A nanobody against a DUF4019 domain-containing protein

A surface that mixes hydrophobic side chains with exposed peptide groups poses a double problem: a binder must cover the first while finding hydrogen-bond partners for the second. This site on a DUF4019 domain-containing protein from Gammaproteobacteria is such a surface, spread across helices, strands and loops. All structures and outcomes described here are computational predictions, untested by experiment.

Target sequence: MSHAKTWLQVVDAGNYSESWEKAAPFFQSQLSQANWDAALTKARSPLGALVSRIKLSSKAYSSLPGVDDGEYLIIQFQTDFKNKKNVTETLTLSKTEETWLPIGYFIR

Starting nanobody: QVQLQESGGGLVQPGGSLRLSCAASGRTISDAAGSWFRQAPGKEREFVAVAGISGARAFYADSVQGRFTVSRDDAKNTVYLQMNSLKPEDTAVYYCAIRYGPLDIRGPYYWGQGTQVTVSA

Folding the sequences together gives this model.
Amino acid sequence: MSHAKTWLQVVDAGNYSESWEKAAPFFQSQLSQANWDAALTKARSPLGALVSRIKLSSKAYSSLPGVDDGEYLIIQFQTDFKNKKNVTETLTLSKTEETWLPIGYFIR
Amino acid sequence: QVQLQESGGGLVQPGGSLRLSCAASGRTISDAAGSWFRQAPGKEREFVAVAGISGARAFYADSVQGRFTVSRDDAKNTVYLQMNSLKPEDTAVYYCAIRYGPLDIRGPYYWGQGTQVTVSA
Repeated sequence: MSHAKTWLQVVDAGNYSESWEKAAPFFQSQLSQANWDAALTKARSPLGALVSRIKLSSKAYSSLPGVDDGEYLIIQFQTDFKNKKNVTETLTLSKTEETWLPIGYFIR
Repeated sequence: QVQLQESGGGLVQPGGSLRLSCAASGRTISDAAGSWFRQAPGKEREFVAVAGISGARAFYADSVQGRFTVSRDDAKNTVYLQMNSLKPEDTAVYYCAIRYGPLDIRGPYYWGQGTQVTVSA
């Protein structure tokens, strides 16, 4: 949870390039830093500032499609932004060497 | 809908090289992650390598790091796997997989039929 919160604070501050640098290598292999910055700018700019974020669920998995077996968390949030309410954010984390790092993130 | 066709497999001696191709048709792969997986007899399918959307840093399983190189040619709608310094433990059916929502980890993969790679003395 604290790793999720810390990473999302980077995203919320608009530091999208930094959020890519702080993600797991698997995340980084899916798209370039520039592609991520552009994608998140497009997704987040119309929403405006964060108003509230409430955890809806946090589920642990030992396997997910297309990755090795391991320790994973999928966390869903209900998030209100200035310009749009009731948005669902989905964050996937992988544990490696006692560190939880993002391997996926998307906004409904 | 995307259809995937792997090619380039075969029999090779230890230390040899092969280049696998995955030709996609029906839909462009330029906005998708292209991955390679493999399955040895009696084992579960395992991740080998991924070439994400153009410009992404390639990622490899530890067992192939430094020996395999994944690449893509979006103009030809094709993903490649260059396999060097092959070992008997690399023997498997190699599968190409495409995912259009790369950061939606539970999103669907589209799979090819596989190509056999056999490394034996």

Numbering is sequential along each chain and follows no antibody scheme. The binder's CDR2 loop lies along the target's P25 to L31 segment, while CDR3 reaches the target's W36 and its strand from I103 to F106. Each variant is made from the running best, initially the starting nanobody, and compared with it. All replacements are in the binder.

1. S54G removes a small CDR2 side chain that only grazes target S32 and N35. The variant is predicted to bind much more tightly and becomes the running best. G54 makes equally little contact, but binder I53 gains a backbone hydrogen bond to target S32. Elsewhere, a like-charge pairing of binder E44 with target D69 disappears, as does a hydrogen bond from binder R99 to target Q30. Glycine's conformational freedom probably helps the two backbones pair.

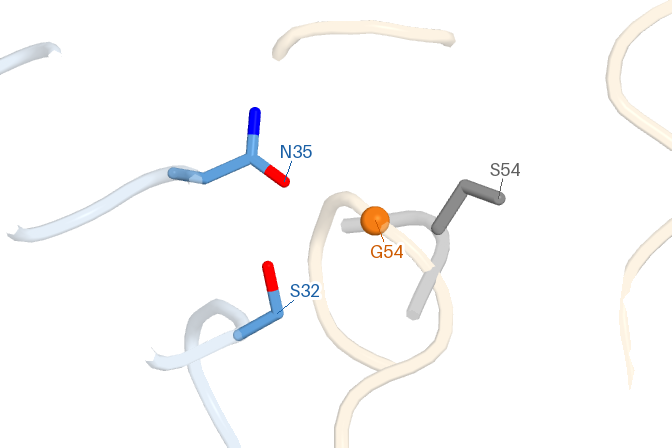
S54G beside target S32 and N35, with the old side chain in gray, the new residue in orange and target residues in blue. These views use one predicted model apiece and draw its polar contacts as dashes; the text goes by what most predictions agree on, which may be fewer bonds.

2. L103F enlarges a CDR3 leucine that nestles among target F27, Q30, L31, W36 and G104 and pairs its backbone with target Y105. Computed binding goes down sharply. Phenylalanine keeps only target Q30, L31 and W36. The rigid ring seems too bulky to sit where the backbone hydrogen bond can form.

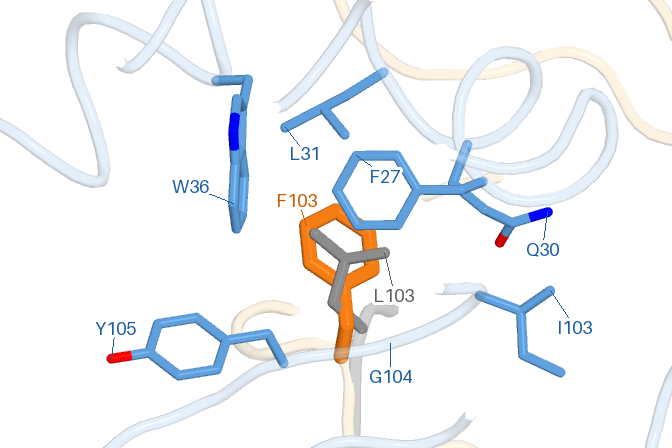
L103F among target F27, Q30, L31, W36 and Y105.

3. A51G/G54L/D104I/R106Y alters both loops. Binder A51 and G54 merely brush the target. Binder D104 rests on target F106 and forms a salt bridge with target R108, while binder R106 hydrogen-bonds to target Y61 and lies against L64 and I74. Predicted affinity is far lower, and no reliable binding mode emerges. Lost polar pairings or a less pliable CDR2 could each be responsible.

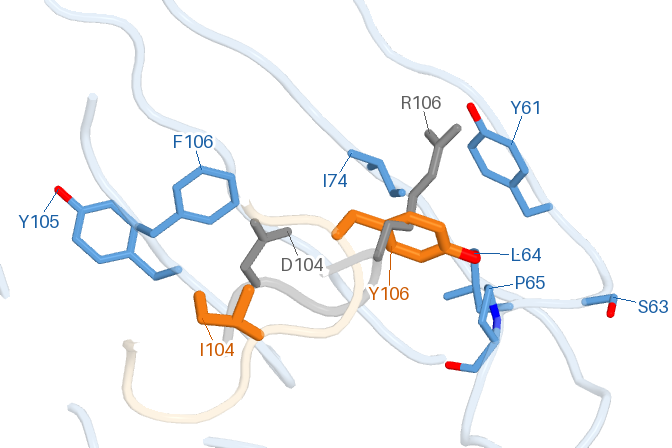
R106Y and D104I with target Y61, L64, I74 and F106.

4. D104W/R106F puts aromatic rings in place of the charged partners of target R108 and Y61, leaving CDR2 alone. The pair is predicted to be severely damaging, and the complex cannot be modelled with confidence. Extra hydrophobic bulk apparently makes a poor substitute for polar contacts here, though the two effects cannot be separated.

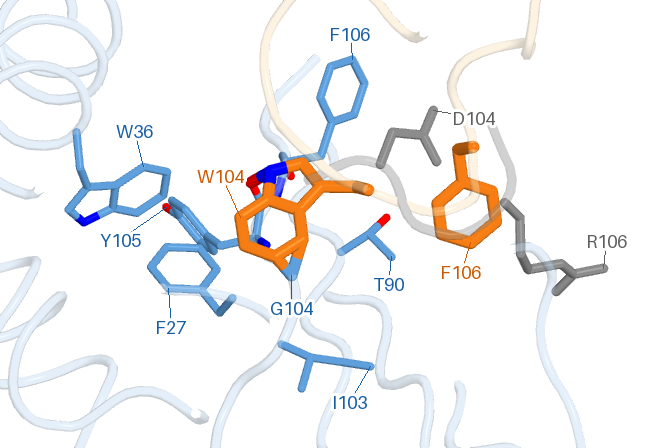
R106F and D104W near target F27, W36, Y105 and F106.

5. I53F/A56H/R106L/Y109M changes four contacting residues. I53 pairs with the backbone of target Q30 and S32 and touches L31 and N35; A56 meets target S29 and L31; R106 engages target Y61, L64 and I74; Y109 rests on target P65. The variant scores far below the running best. F53 loses the bond to target S32, H56 finds no stable partner, L106 retains only target I74, and M109 shifts to target G66. The losses in the two loops probably add up.

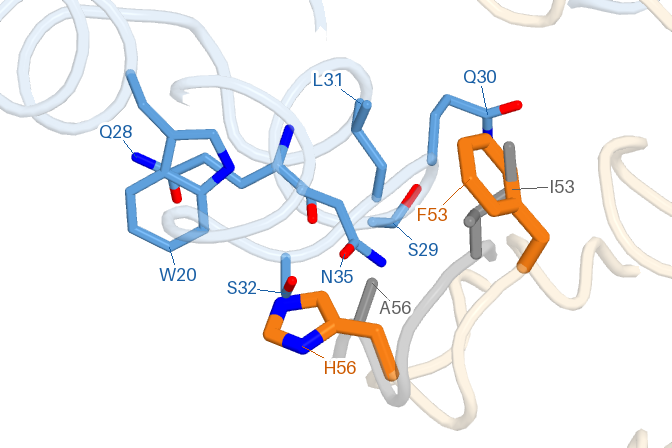
I53F and A56H along target S29, Q30, L31, S32 and N35.

6. V50M/G54D/P102A/D104S replaces two lightly contacting CDR2 residues, the proline lying against target Q30, and the aspartate paired with target R108. Computed binding goes down steeply, with no dependable structure to show why. Loss of the glycine is one plausible cause among several.

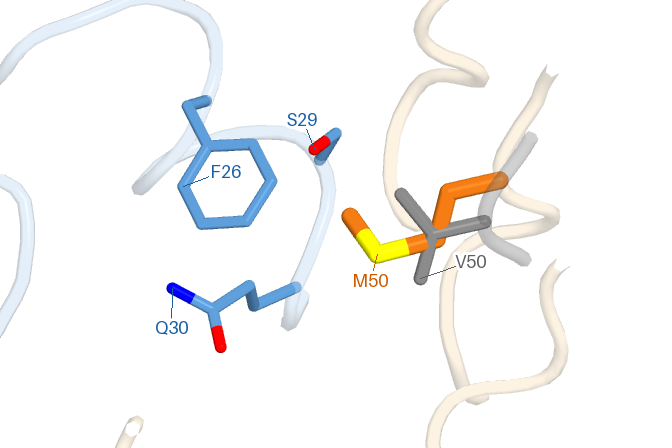
V50M near target F26, S29 and Q30.

7. I53V/L103T shortens two residues that touch target L31, the second also contacting F27, Q30, W36 and G104. The pair is predicted to be tolerated, with about the same affinity, and is not carried forward. V53 preserves the isoleucine's contacts. T103 gives up target Q30 and G104 but keeps its backbone bond to target Y105 and adds a side-chain hydrogen bond to that residue's backbone. Binder R99 also regains target Q30. The polar gains may offset the reduced packing.

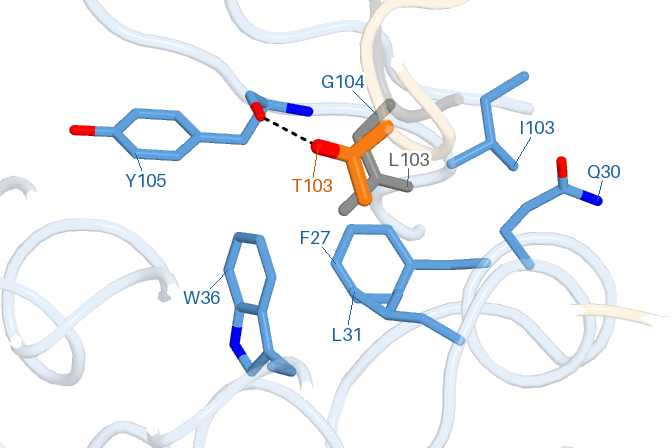
L103T with target F27, L31, W36 and Y105.

8. V50L/I53W/L103F/D104I enlarges V50, which skims target S29 and Q30, and the two residues touching target L31, and it replaces the partner of target R108. The variant is predicted to bind far more weakly, and its placement is uncertain. L103F was costly alone and may account for much of this.

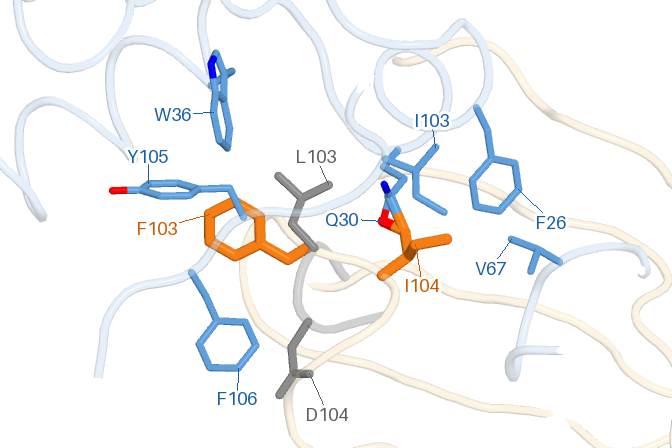
L103F and D104I near target Q30, W36, Y105 and F106.

9. A51T/G54A adds a little bulk to two CDR2 residues, the first just reaching target S29 and the second S32 and N35. Predicted affinity is much lower, and no convincing complex forms. Even a methyl group at position 54 may disfavor the loop shape that glycine allows, although the threonine could also contribute.

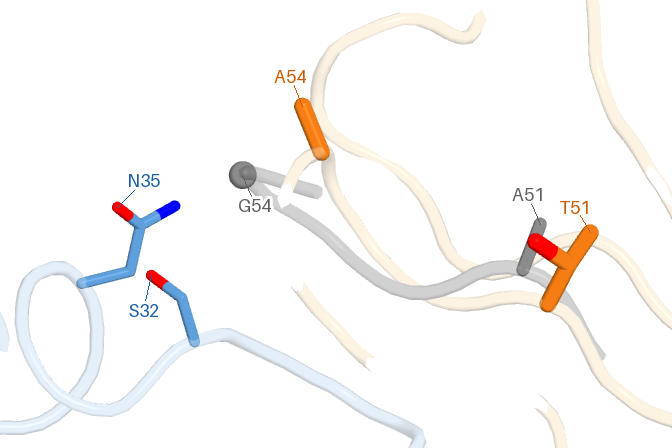
G54A and A51T with target S32 and N35.

10. G54Q/P102S places polar side chains at the glycine near target S32 and the proline against target Q30. It scores far below the running best and has no well-defined binding mode. Both original residues have unusual backbone preferences, so altered loop shape is a reasonable suspicion.

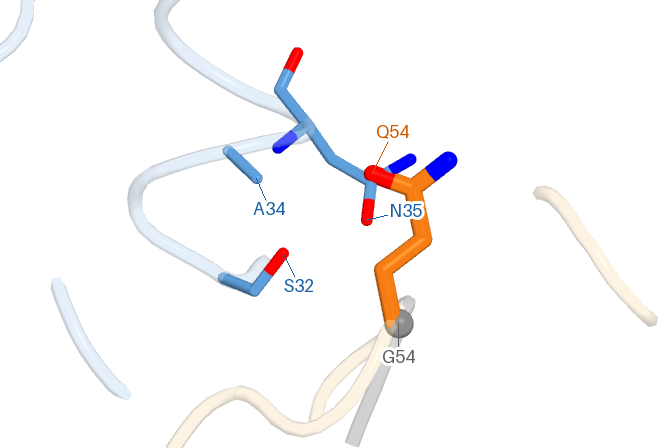
G54Q near target S32, A34 and N35, with the variant laid onto the earlier design's pose.

11. A58P/Y109K changes a CDR2 alanine in glancing contact with target S29 and the CDR3 tyrosine on target P65. Computed binding goes down. P58 stays peripheral, K109 makes no lasting contact, and binder P102 and I105 lose their packing against target Q30 and I103, respectively. A flexible, charged lysine is probably a poor partner for the target's nonpolar proline ring.

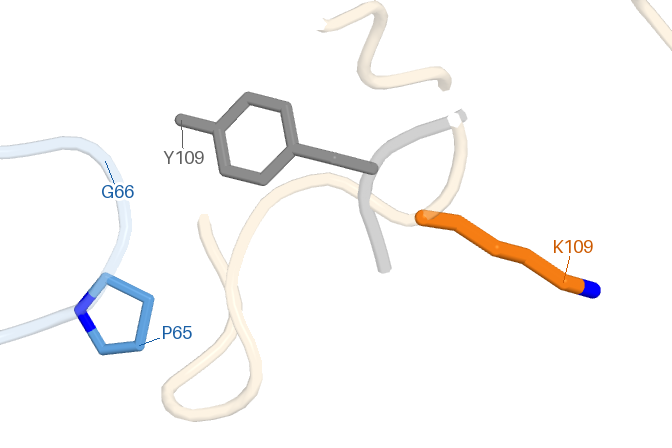
Y109K beside target P65 and G66.

12. P102L exchanges only the CDR3 proline that lies against target Q30. The variant is predicted to bind more weakly. Leucine leaves that glutamine and only brushes target W36, A39, Y105 and F106. Binder R99 regains target Q30, but binder E44 again approaches the like-charged target D69. Proline likely supplies both a close fit and a useful restraint on the loop.

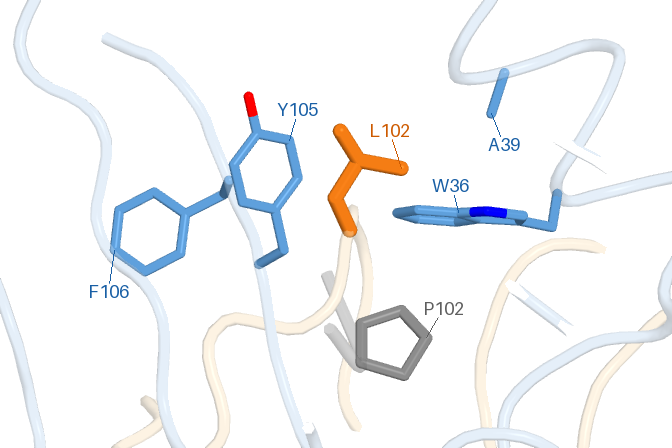
P102L near target W36, A39, Y105 and F106, with the old binder laid onto the new pose.

13. G54S/A58K/I105P/R106M combines two replacements at light CDR2 contacts with two in CDR3, where I105 lies against target L64, T92 and I103 and R106 bonds to target Y61. The set is predicted to be highly damaging, leaving no trustworthy model of the complex. Serine reverses the first replacement, and proline may also distort CDR3.

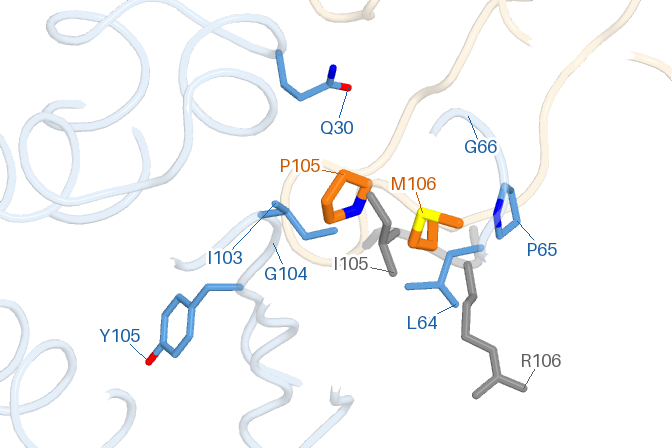
I105P and R106M near target L64, P65 and I103, with the variant laid onto the earlier design's pose.

14. I53E/L103F introduces an acid at the isoleucine touching target L31 and N35, and a ring at the leucine beside target F27 and W36. Predicted affinity is lower. E53 keeps its backbone pairing and hydrogen-bonds to target N35, and binder R99 recovers target Q30. However, F103 again loses target F27, G104 and Y105, and binder R106 loses its bond to target Y61. The new hydrogen bonds may explain why the penalty is milder than for L103F alone.

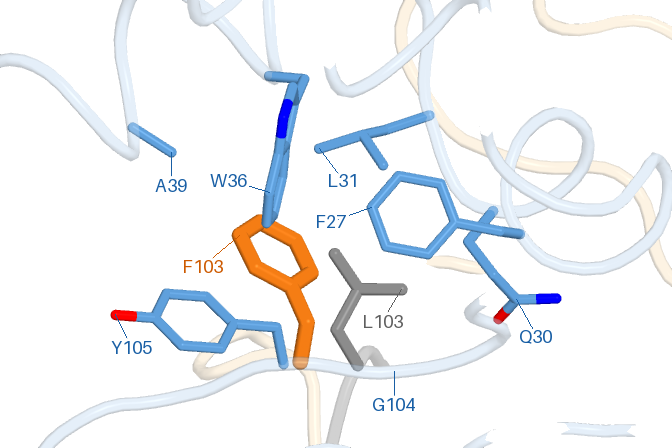
L103F with target F27, L31, W36, A39 and Y105.

15. A56G/G101E trims the CDR2 alanine against target S29 and L31 and adds an acid at a CDR3 position with no steady partner. Computed binding goes up, making this variant the running best. E101 forms a salt bridge with target R108, G56 lightly touches target Q28, L31 and S32, and binder R57 settles against target W20. The new charge pair is a likely cause, but a more flexible CDR2 may share the credit.

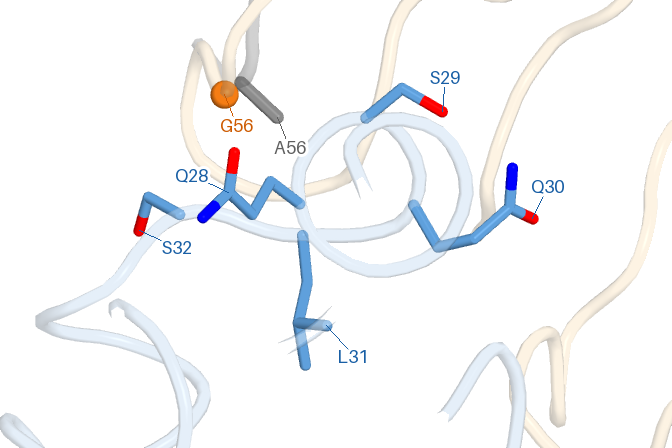
A56G beside target Q28, S29, L31 and S32.

16. A33S adds a hydroxyl to a CDR1 residue just within reach of target Q30. Predicted affinity is essentially unchanged, and the running best stands. The serine's contact is just as faint, so its hydroxyl appears to go unused.

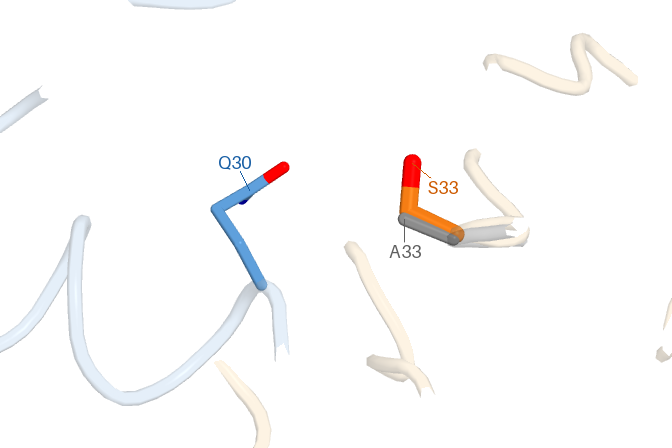
A33S next to target Q30.

17. A33S/A58P/D104N/Y109V alters three residues now in marginal contact, near target Q30, S29 and P65 respectively, and neutralizes the aspartate that meets target F106 and R108. The combination is predicted to be advantageous and becomes the running best. S33 now hydrogen-bonds to target Q30, V109 fits against target P65, and P58 has no steady contact. N104 keeps target F106 without the salt bridge, a loss perhaps affordable because binder E101 still pairs with target R108. Binder F47 and R99 gain hydrogen bonds to target D68 and P65, respectively, while binder I53 leaves target N35. Since A33S was neutral alone and A58P appeared in a lower-scoring variant, the gain may depend on the combination.

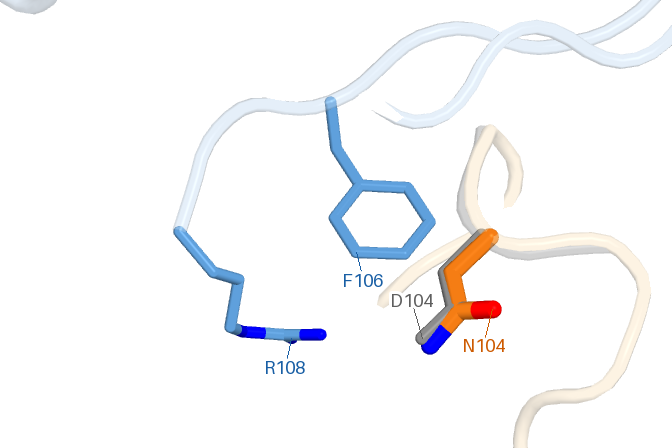
D104N with target F106 and R108.

The best design overall is variant 17, which carries A33S/S54G/A56G/A58P/G101E/D104N/Y109V and is predicted to bind much more tightly than the starting nanobody.

Final sequence: QVQLQESGGGLVQPGGSLRLSCAASGRTISDASGSWFRQAPGKEREFVAVAGIGGGRPFYADSVQGRFTVSRDDAKNTVYLQMNSLKPEDTAVYYCAIRYEPLNIRGPVYWGQGTQVTVSA

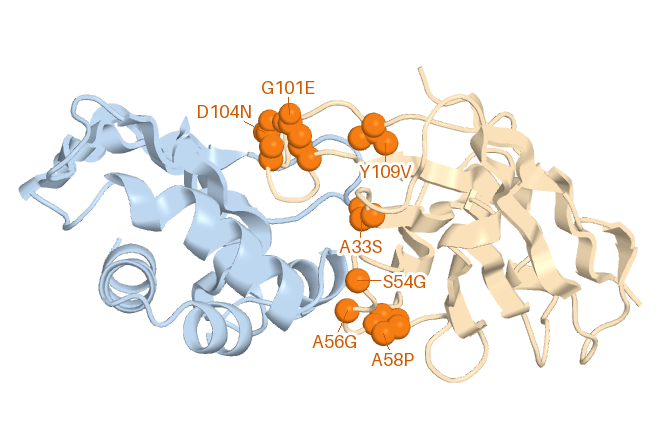
The whole final complex, with the target pale blue, the binder pale orange and side chains that differ from the start as orange spheres.

The predictions favor a binder that pairs with the target's backbone in two places. In CDR2, binder G52, I53 and R57 bond to the main chain between target Q28 and S32, helped by glycine at binder position 54, the only replacement predicted to give a gain on its own. In CDR3, position 103 bonds to target Y105 and needs a side chain that fits among target F27, L31 and W36. Leucine serves, and threonine is tolerated alongside I53V.

Around these anchors, the favored binder has proline at 102 against target Q30, isoleucine at 105 against target L64 and I103, and arginine at 106 bonded to target Y61. It offers target R108 an acid, from position 101 or 104, and keeps aspartate or asparagine at 104 against target F106. Serine at 33, glycine at 56 and valine at 109 are favored only as parts of combinations.

The predictions argue most directly against serine at binder position 54, leucine at 102 and phenylalanine at 103. Combined replacements also caution against other side chains at 54, hydrophobic residues at 104 and 106, and lysine at 109. At this site, added bulk is best avoided wherever it would cost a backbone hydrogen bond.